The target is an XRE family transcriptional regulator from Alphaproteobacteria.

Target sequence: MILRERIAKNLRRLRHATGLSQEELADRADVNRNYVGMLEREEHAATIDMLEKLAAVLEVDPIEFFRKDD

Starting minibinder sequence: PPPPSDEEERRRREELLRAGREEYERLRARGDVAAMSPRERALVELYDHPERSDSRATARGAFDFLRALARRLAAR

Predicted complex (target, then binder):
């Protein structure tokens, strides 16, 4: 599904730009340490609340998870 | 035993993206684009035309729609 794929790609891109590992991002966002990896592998649907927590740590607007990145 | 209140609310929020898909399908079946709000149109465009829905405005409208839906569900 299009949103799951966009979230996974954008999360990976934004996380790499900060230099954080999946575990480091999860720890800082206070989310389950497996959730970041599951989202990046498209194994779980994200919640809005989770996206807002991740965006806060990544210092971006959470809409960036929905954008197509060319 | 019944799940904790916080855990139930997390499940509802996780279902939100699934509910967003269902809301898209409901809006699409209605077929009257002129009657849709700007946020509803943004959600529909994201699903129908992903190749055209890469603008910041479309992402903003779709995200804001789903966030408002999440707040309404959490307020119940």
């Amino acid at each position: 599904m299009i949103l799951r794929e966009r979230i996974a790609k954008n999360l990976r891109r934004l996380r790499h730009a900060t230099g954080l590992s999946q575990e480091e991002l999860a720890d800082r966002a206070d989310v389950n340490r497996n959730y970041v990896g599951m989202l990046e592998r498209e194994e779980h649907a994200a919640t809005i609340d989770m996206l807002e927590k991740l965006a806060a740590v990544l210092e971006v607007d959470p809409i960036e998870f929905f954008r197509k990145d060319d | 035993p019944p799940p904790p209140s916080d855990e139930e609310e997390r499940r509802r929020r996780e279902e939100l993206l699934r509910a967003g898909r269902e809301e898209y399908e409901r809006l699409r079946a209605r077929g009257d684009v002129a009657a849709m709000s700007p946020r509803e149109r943004a959600l529909v465009e994201l699903y129908d035309h992903p190749e055209r829905s890469d603008s910041r405005a479309t992402a903003r409208g779709a995200f804001d729609f789903l966030r408002a839906l999440a707040r309404r569900l959490a307020a119940r």

All structures and effects of sequence changes described here are computed predictions, not measurements.

## Mutant 1: L16G/A62I

The starting design is the first baseline. Its Leu16, in helix 1, rests against target Ile48, and its Ala62, in helix 3, against target Phe66. What does L16G/A62I do?

Prediction: The calculation disfavors this mutant and cannot place it reliably on the target. Glycine removes a hydrophobic side chain and isoleucine may crowd a snug spot, so either swap could be responsible.

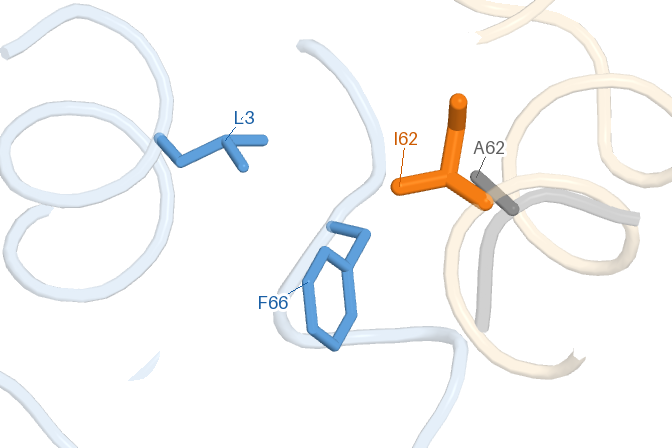
A62I beside target Leu3 and Phe66, with the old side chain in gray, the new one in orange and target residues in blue. Each close-up shows one of several predicted models, with close polar atoms joined by dashes; the text goes by what most predictions agree on, which may be fewer bonds.

## Mutant 2: E14Q/L46H

Binder Glu14, in helix 1, has no consistent partner, while Leu46, in helix 2, touches target Leu3. How does E14Q/L46H compare?

Prediction: It is expected to be a weaker binder, and its position is uncertain. Polar histidine may be a poor neighbor for the target's leucine, though the swaps are not tested separately.

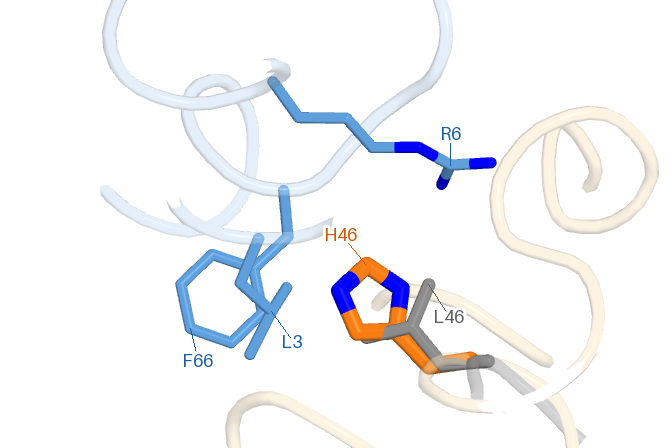
L46H overlaid on the baseline pose, with target Leu3, Arg6 and Phe66.

## Mutant 3: L17A/S55T

In the binder's first helix, Leu17 meets target Ala45, and its loop residue Ser55 grazes target Arg67. What happens with L17A/S55T?

Prediction: The pair is disfavored by the calculation, with no clear binding arrangement. Alanine may be too short to reach the target, but threonine's branched side chain could also disturb the loop.

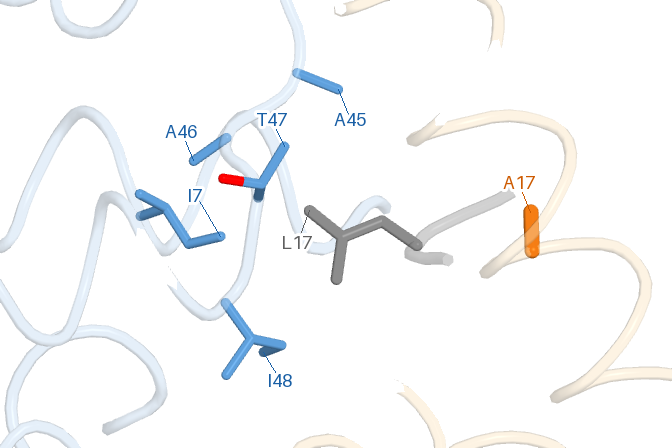
L17A near target Ile7, Ala45, Ala46, Thr47 and Ile48.

## Mutant 4: E51D/R56G

Binder Arg56, in helix 3, forms salt bridges with target Asp61 and Glu64 and leans on target Ile63. Glu51, in the binder's loop, brushes target Lys68. How does E51D/R56G fare?

Prediction: Weaker binding is expected, and the complex is poorly defined. Glycine cannot form salt bridges and tends to loosen helices, making it the likelier cause.

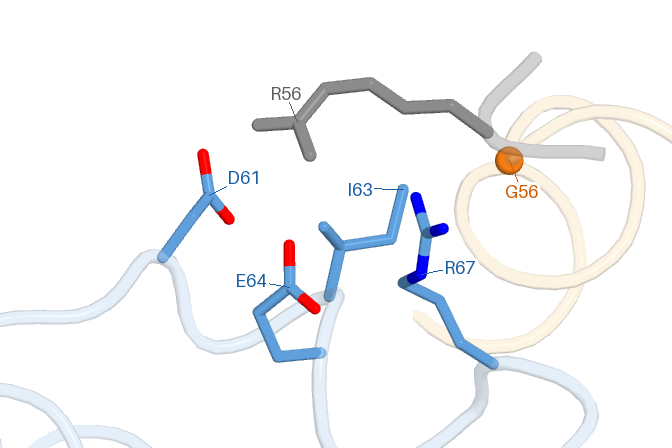
R56G with target Asp61, Ile63, Glu64 and Arg67.

## Mutant 5: F63W

Phe63, in the binder's third helix, sits in a hydrophobic patch of target Ile48, Pro62, Ile63 and Phe66. What comes of enlarging its ring with F63W?

Prediction: The calculation disfavors the swap and settles on no dependable placement. Tryptophan is also aromatic and largely hydrophobic, so the contacts alone do not explain this result.

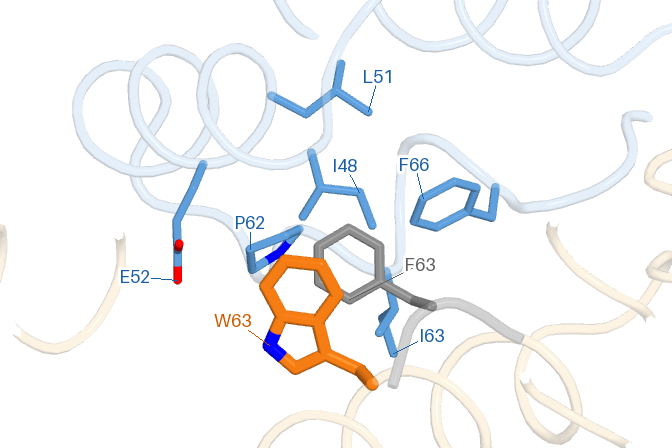
F63W among target Ile48, Leu51, Glu52, Pro62, Ile63 and Phe66.

## Mutant 6: R56E/R67M

Binder Arg56 pairs with target Asp61 and Glu64. Further along helix 3, binder Arg67 pairs with target Glu52 and touches target Ile48. What is the effect of R56E/R67M?

Prediction: This mutant is expected to bind more weakly, and its orientation is unresolved. Both swaps remove positive charges facing acidic residues, and the new glutamate probably adds repulsion.

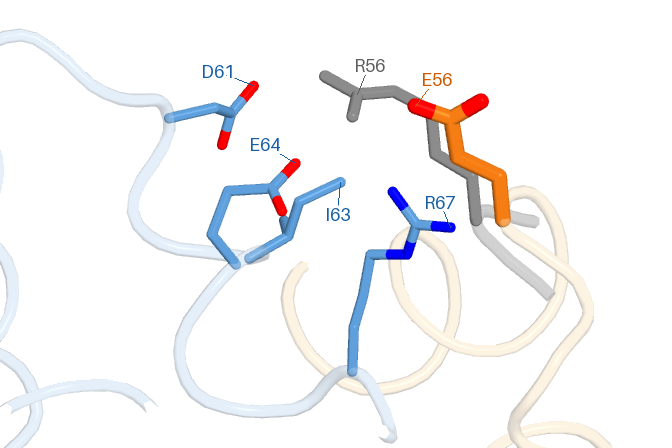
R56E superimposed on the baseline pose, near target Asp61, Ile63, Glu64 and Arg67.

## Mutant 7: L46N/A62S

Binder Leu46 and Ala62 lie against target Leu3 and Phe66, respectively. What if both become polar, in L46N/A62S?

Prediction: The calculation disfavors the combination, and no convincing complex emerges. Burying polar groups against hydrophobic side chains is costly without hydrogen bond partners, which could matter at either position.

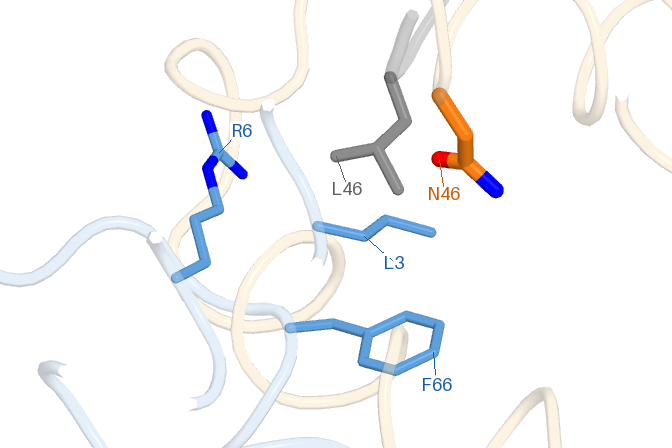
L46N placed on the baseline pose beside target Leu3, Arg6 and Phe66.

## Mutant 8: R39S/P50F

The binder's loop residue Pro50 touches target Ile2, and its backbone hydrogen bonds to target Arg6. Binder Arg39, in helix 2, makes no lasting contact. Where does R39S/P50F land?

Prediction: It is expected to be a weaker binder, with no trustworthy placement. Trading rigid proline for bulky phenylalanine may reshape the loop, although R39S could contribute.

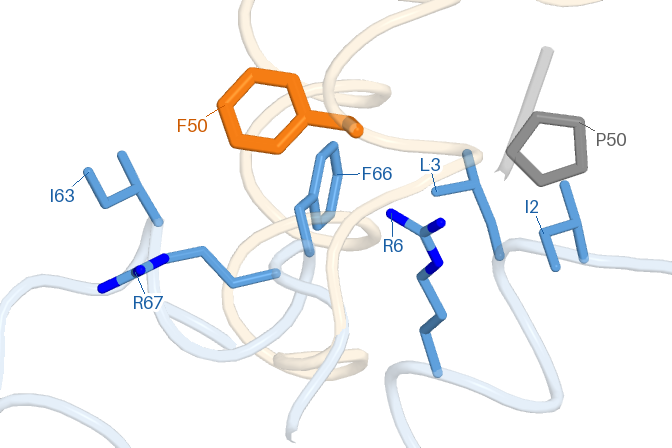
P50F overlaid on the baseline pose, with target residues including Ile2, Leu3 and Arg6.

## Mutant 9: E14R/E51Q

Binder Glu14 has no regular contact, and binder Glu51 only skims target Lys68. What follows when E14R/E51Q makes the binder more positive?

Prediction: The mutant is disfavored by the calculation, and its docking is uncertain. Such sparse contacts offer little explanation.

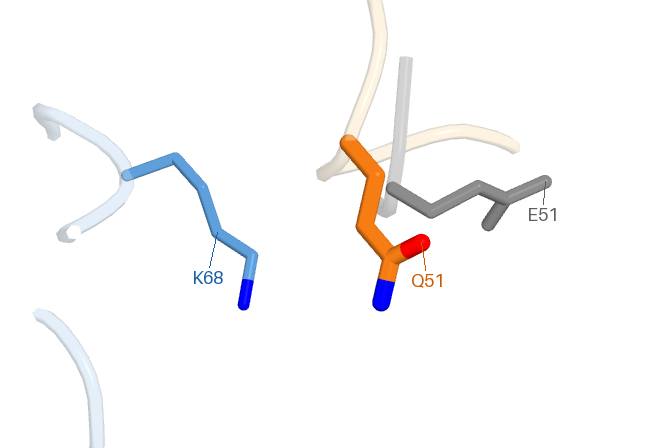
E51Q beside target Lys68.

## Mutant 10: L46D/P50Y

Binder Leu46 and Pro50 meet the target's N-terminal end at Leu3 and Ile2, respectively. How does L46D/P50Y perform?

Prediction: Binding is expected to weaken, and the model finds no firm arrangement. A charge beside target Leu3 and the loss of proline's stiffness are both plausible causes, in keeping with mutants 2, 7 and 8.

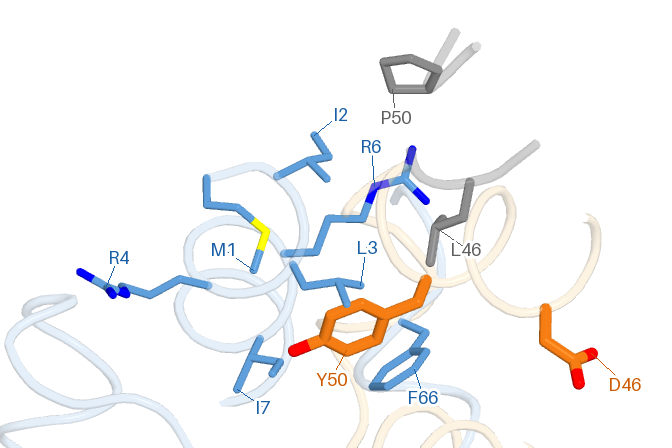
L46D/P50Y laid over the baseline pose, with target residues including Ile2, Leu3, Arg4 and Arg6.

## Mutant 11: R56E/R67A

Binder Arg56 bridges to target Asp61 and Glu64, and binder Arg67 to target Glu52. What does R56E/R67A give, with a small side chain at 67?

Prediction: The calculation disfavors it and leaves the binding mode unclear. Methionine and alanine both fall short alongside R56E, suggesting that the altered charges matter more than the size of the replacement.

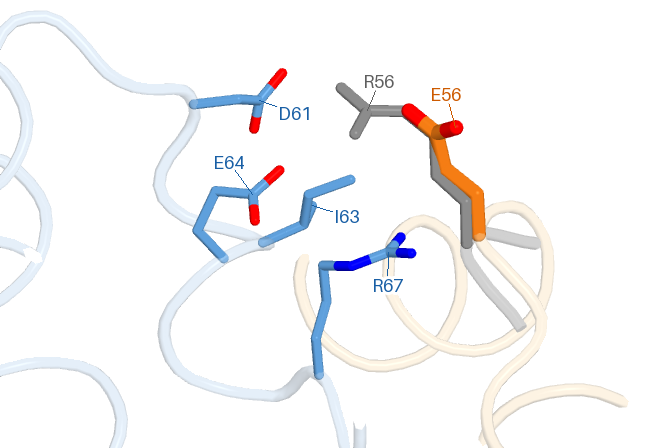
R56E with target Asp61, Ile63, Glu64 and Arg67.

## Mutant 12: A68R

Ala68, in the binder's third helix, makes no persistent contact with the target. What does A68R change?

Prediction: A weaker binder is expected, without a well-defined position on the target. No direct contact accounts for this.

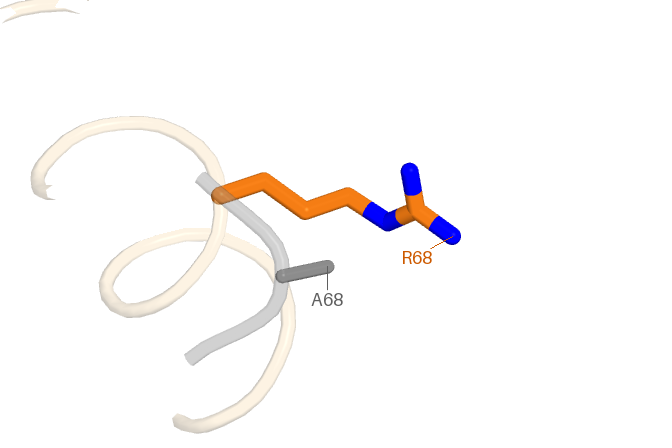
A68R, with no target residue near enough to be drawn.

## Mutant 13: D54P/F63W

Asp54, in the binder's loop, lies against target Lys68, while binder Phe63 occupies the patch of target Ile48, Pro62, Ile63 and Phe66. How does D54P/F63W fare?

Prediction: It is favored by the calculation and becomes the baseline. Trp63 keeps the old ring's contacts and also reaches target Leu51 and Glu52, while Pro54 settles against target Phe66. Nearby, binder Ser53 hydrogen bonds to the backbone of target Lys68, and the backbone of binder Arg52 to target Arg6. Binder Arg56 no longer sits close to the like charge of target Arg67, though helix 3 gives up some packing.

Since F63W alone is disfavored, the gain depends on proline, by itself or together with tryptophan. A stiffer loop may seat the binder in a way that suits the larger ring.

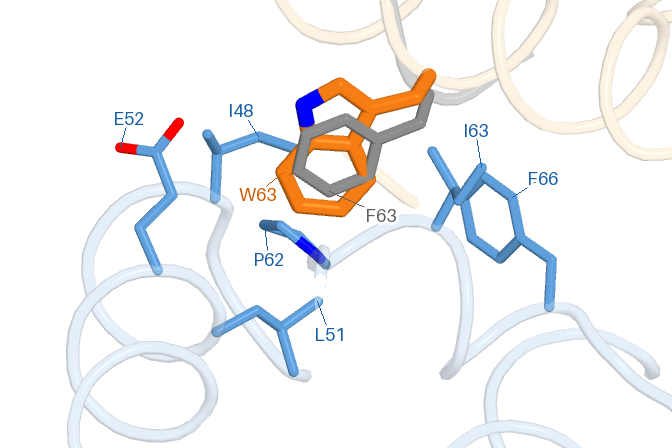
F63W surrounded by target Ile48, Leu51, Glu52, Pro62, Ile63 and Phe66.

## Mutant 14: S53D/R56K

Binder Ser53 now touches target Lys68 and bonds to its backbone, and binder Arg56 still pairs with target Asp61 and Glu64. What about S53D/R56K?

Prediction: The mutant is expected to be a far weaker binder and loses its reliable placement. Aspartate may not reproduce serine's hydrogen bond, and lysine, though positive, may span the acidic residues less well than arginine's broad tip. Either could explain the drop.

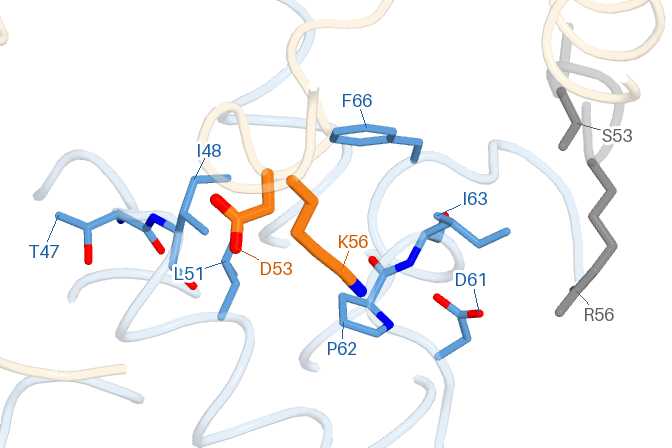
S53D/R56K overlaid on the baseline pose, with target residues including Asp61, Pro62, Ile63 and Phe66.

## Mutant 15: W63F/L69W

Binder Trp63 covers the target's hydrophobic patch, while Leu69, also in helix 3, has no stable partner there. What happens when W63F/L69W relocates the tryptophan?

Prediction: The calculation strongly disfavors the move and gives no dependable complex. The smaller ring may cover less of the patch, and added bulk at 69 might disturb the binder's own fold.

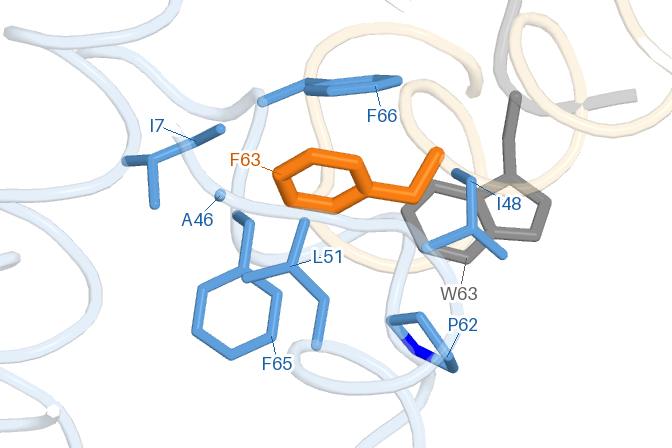
W63F superimposed on the baseline pose, with target residues including Ile48, Leu51, Pro62 and Phe66.

## Mutant 16: P54V/W63F

Binder Pro54 and Trp63 both touch target Phe66, with the tryptophan extending to target Leu51. How does P54V/W63F compare?

Prediction: Weaker binding is expected, although the model still places the binder. Val54 only grazes target Arg6, Phe66, Arg67 and Lys68, and Phe63 no longer reaches target Leu51. This fits the idea that proline and tryptophan work together, without showing which loss costs more.

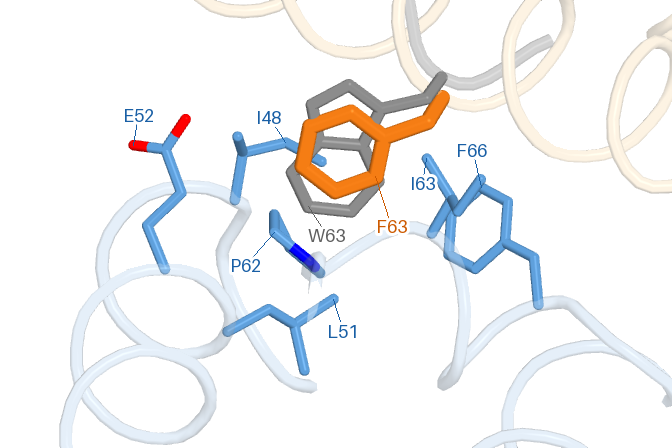
W63F among target Ile48, Leu51, Glu52, Pro62, Ile63 and Phe66.

## Mutant 17: E9Q/L17D

In the baseline's first helix, Glu9 has no consistent contact, and Leu17 now rests on target Leu3. What does E9Q/L17D do?

Prediction: It is expected to be a stronger binder and takes over as the baseline. Asp17 touches target Met1 and Leu3 and hydrogen bonds to the backbone of target Leu3 and Arg4. Binder Glu15 gains contact with target Ala45, and binder Leu16 forms a backbone hydrogen bond with target Ala46.

A target helix begins around Arg4, and aspartate is well suited to the exposed backbone NH groups at a helix's start. With Gln9 making no regular contact, L17D is the likelier contributor, though it is not tested alone.

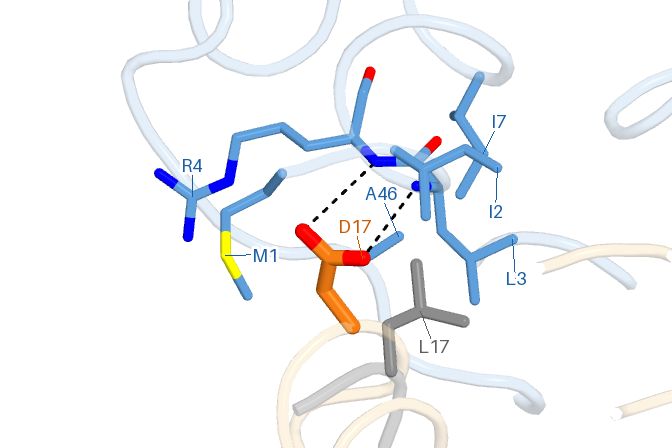
L17D beside target Met1, Ile2, Leu3, Arg4, Ile7 and Ala46.

## Mutant 18: R13G

Binder Arg13, in helix 1, touches target Thr47 in the starting design but has no lasting partner in the baseline. What is the effect of R13G?

Prediction: The calculation strongly favors this swap, and it is kept. Gly13 itself only brushes target Ala45, Ala46 and Thr47. Elsewhere, binder Asp6 hydrogen bonds to target Asn32, binder Arg10 meets target His44, and binder Asp17 gains a salt bridge with target Arg4. Asp17 stops packing against target Leu3, and the recently gained contacts of binder Glu15 and Leu16 disappear.

Glycine usually destabilizes a helix, but removing a long side chain here probably lets helix 1 lie closer to the target.

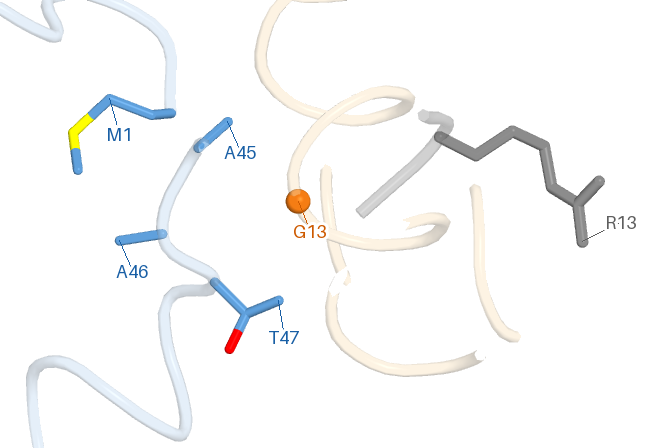
R13G near target Met1, Ala45, Ala46 and Thr47, with the old binder laid onto the new pose.

## What this target wants

The best design overall carries E9Q/R13G/L17D/D54P/F63W. It has a confidently modelled interface and is expected to be a far stronger binder than the start.

Final sequence: PPPPSDEEQRRRGEELDRAGREEYERLRARGDVAAMSPRERALVELYDHPERSPSRATARGAWDFLRALARRLAAR

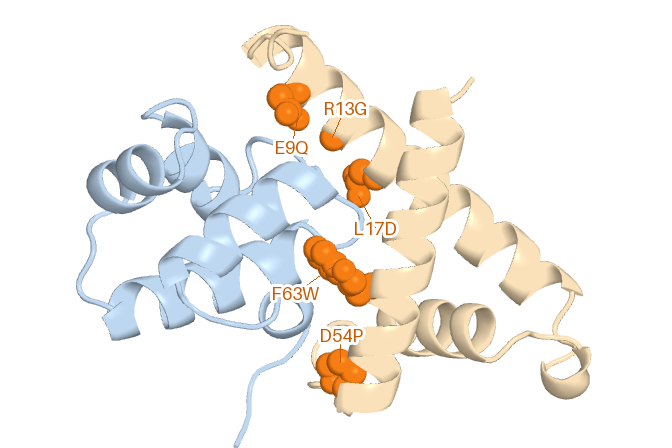
The whole final complex, with the target in pale blue, the binder in pale orange and side chains that differ from the start as orange spheres.

The predictions favor a binder that covers the hydrophobic patch of target Ile48, Leu51, Pro62, Ile63 and Phe66. Tryptophan at binder position 63 does this when accompanied by proline at 54, with binder Leu16, Leu46, Ala62 and Leu66 adding nonpolar contacts. Beside the patch, the modelled interface uses arginines at binder positions 56 and 60 to meet target Glu64 and Asp61. The binder's loop offers its backbone to target Arg6 and its Ser53 to the backbone of target Lys68.

Along the binder's first helix, the predictions favor glycine over arginine at 13, and designs with aspartate at 17 facing target Arg4. They disfavor mutants that put polar residues at 46, replace Pro50 with an aromatic ring or give up Arg56, although each of those warnings comes from paired swaps.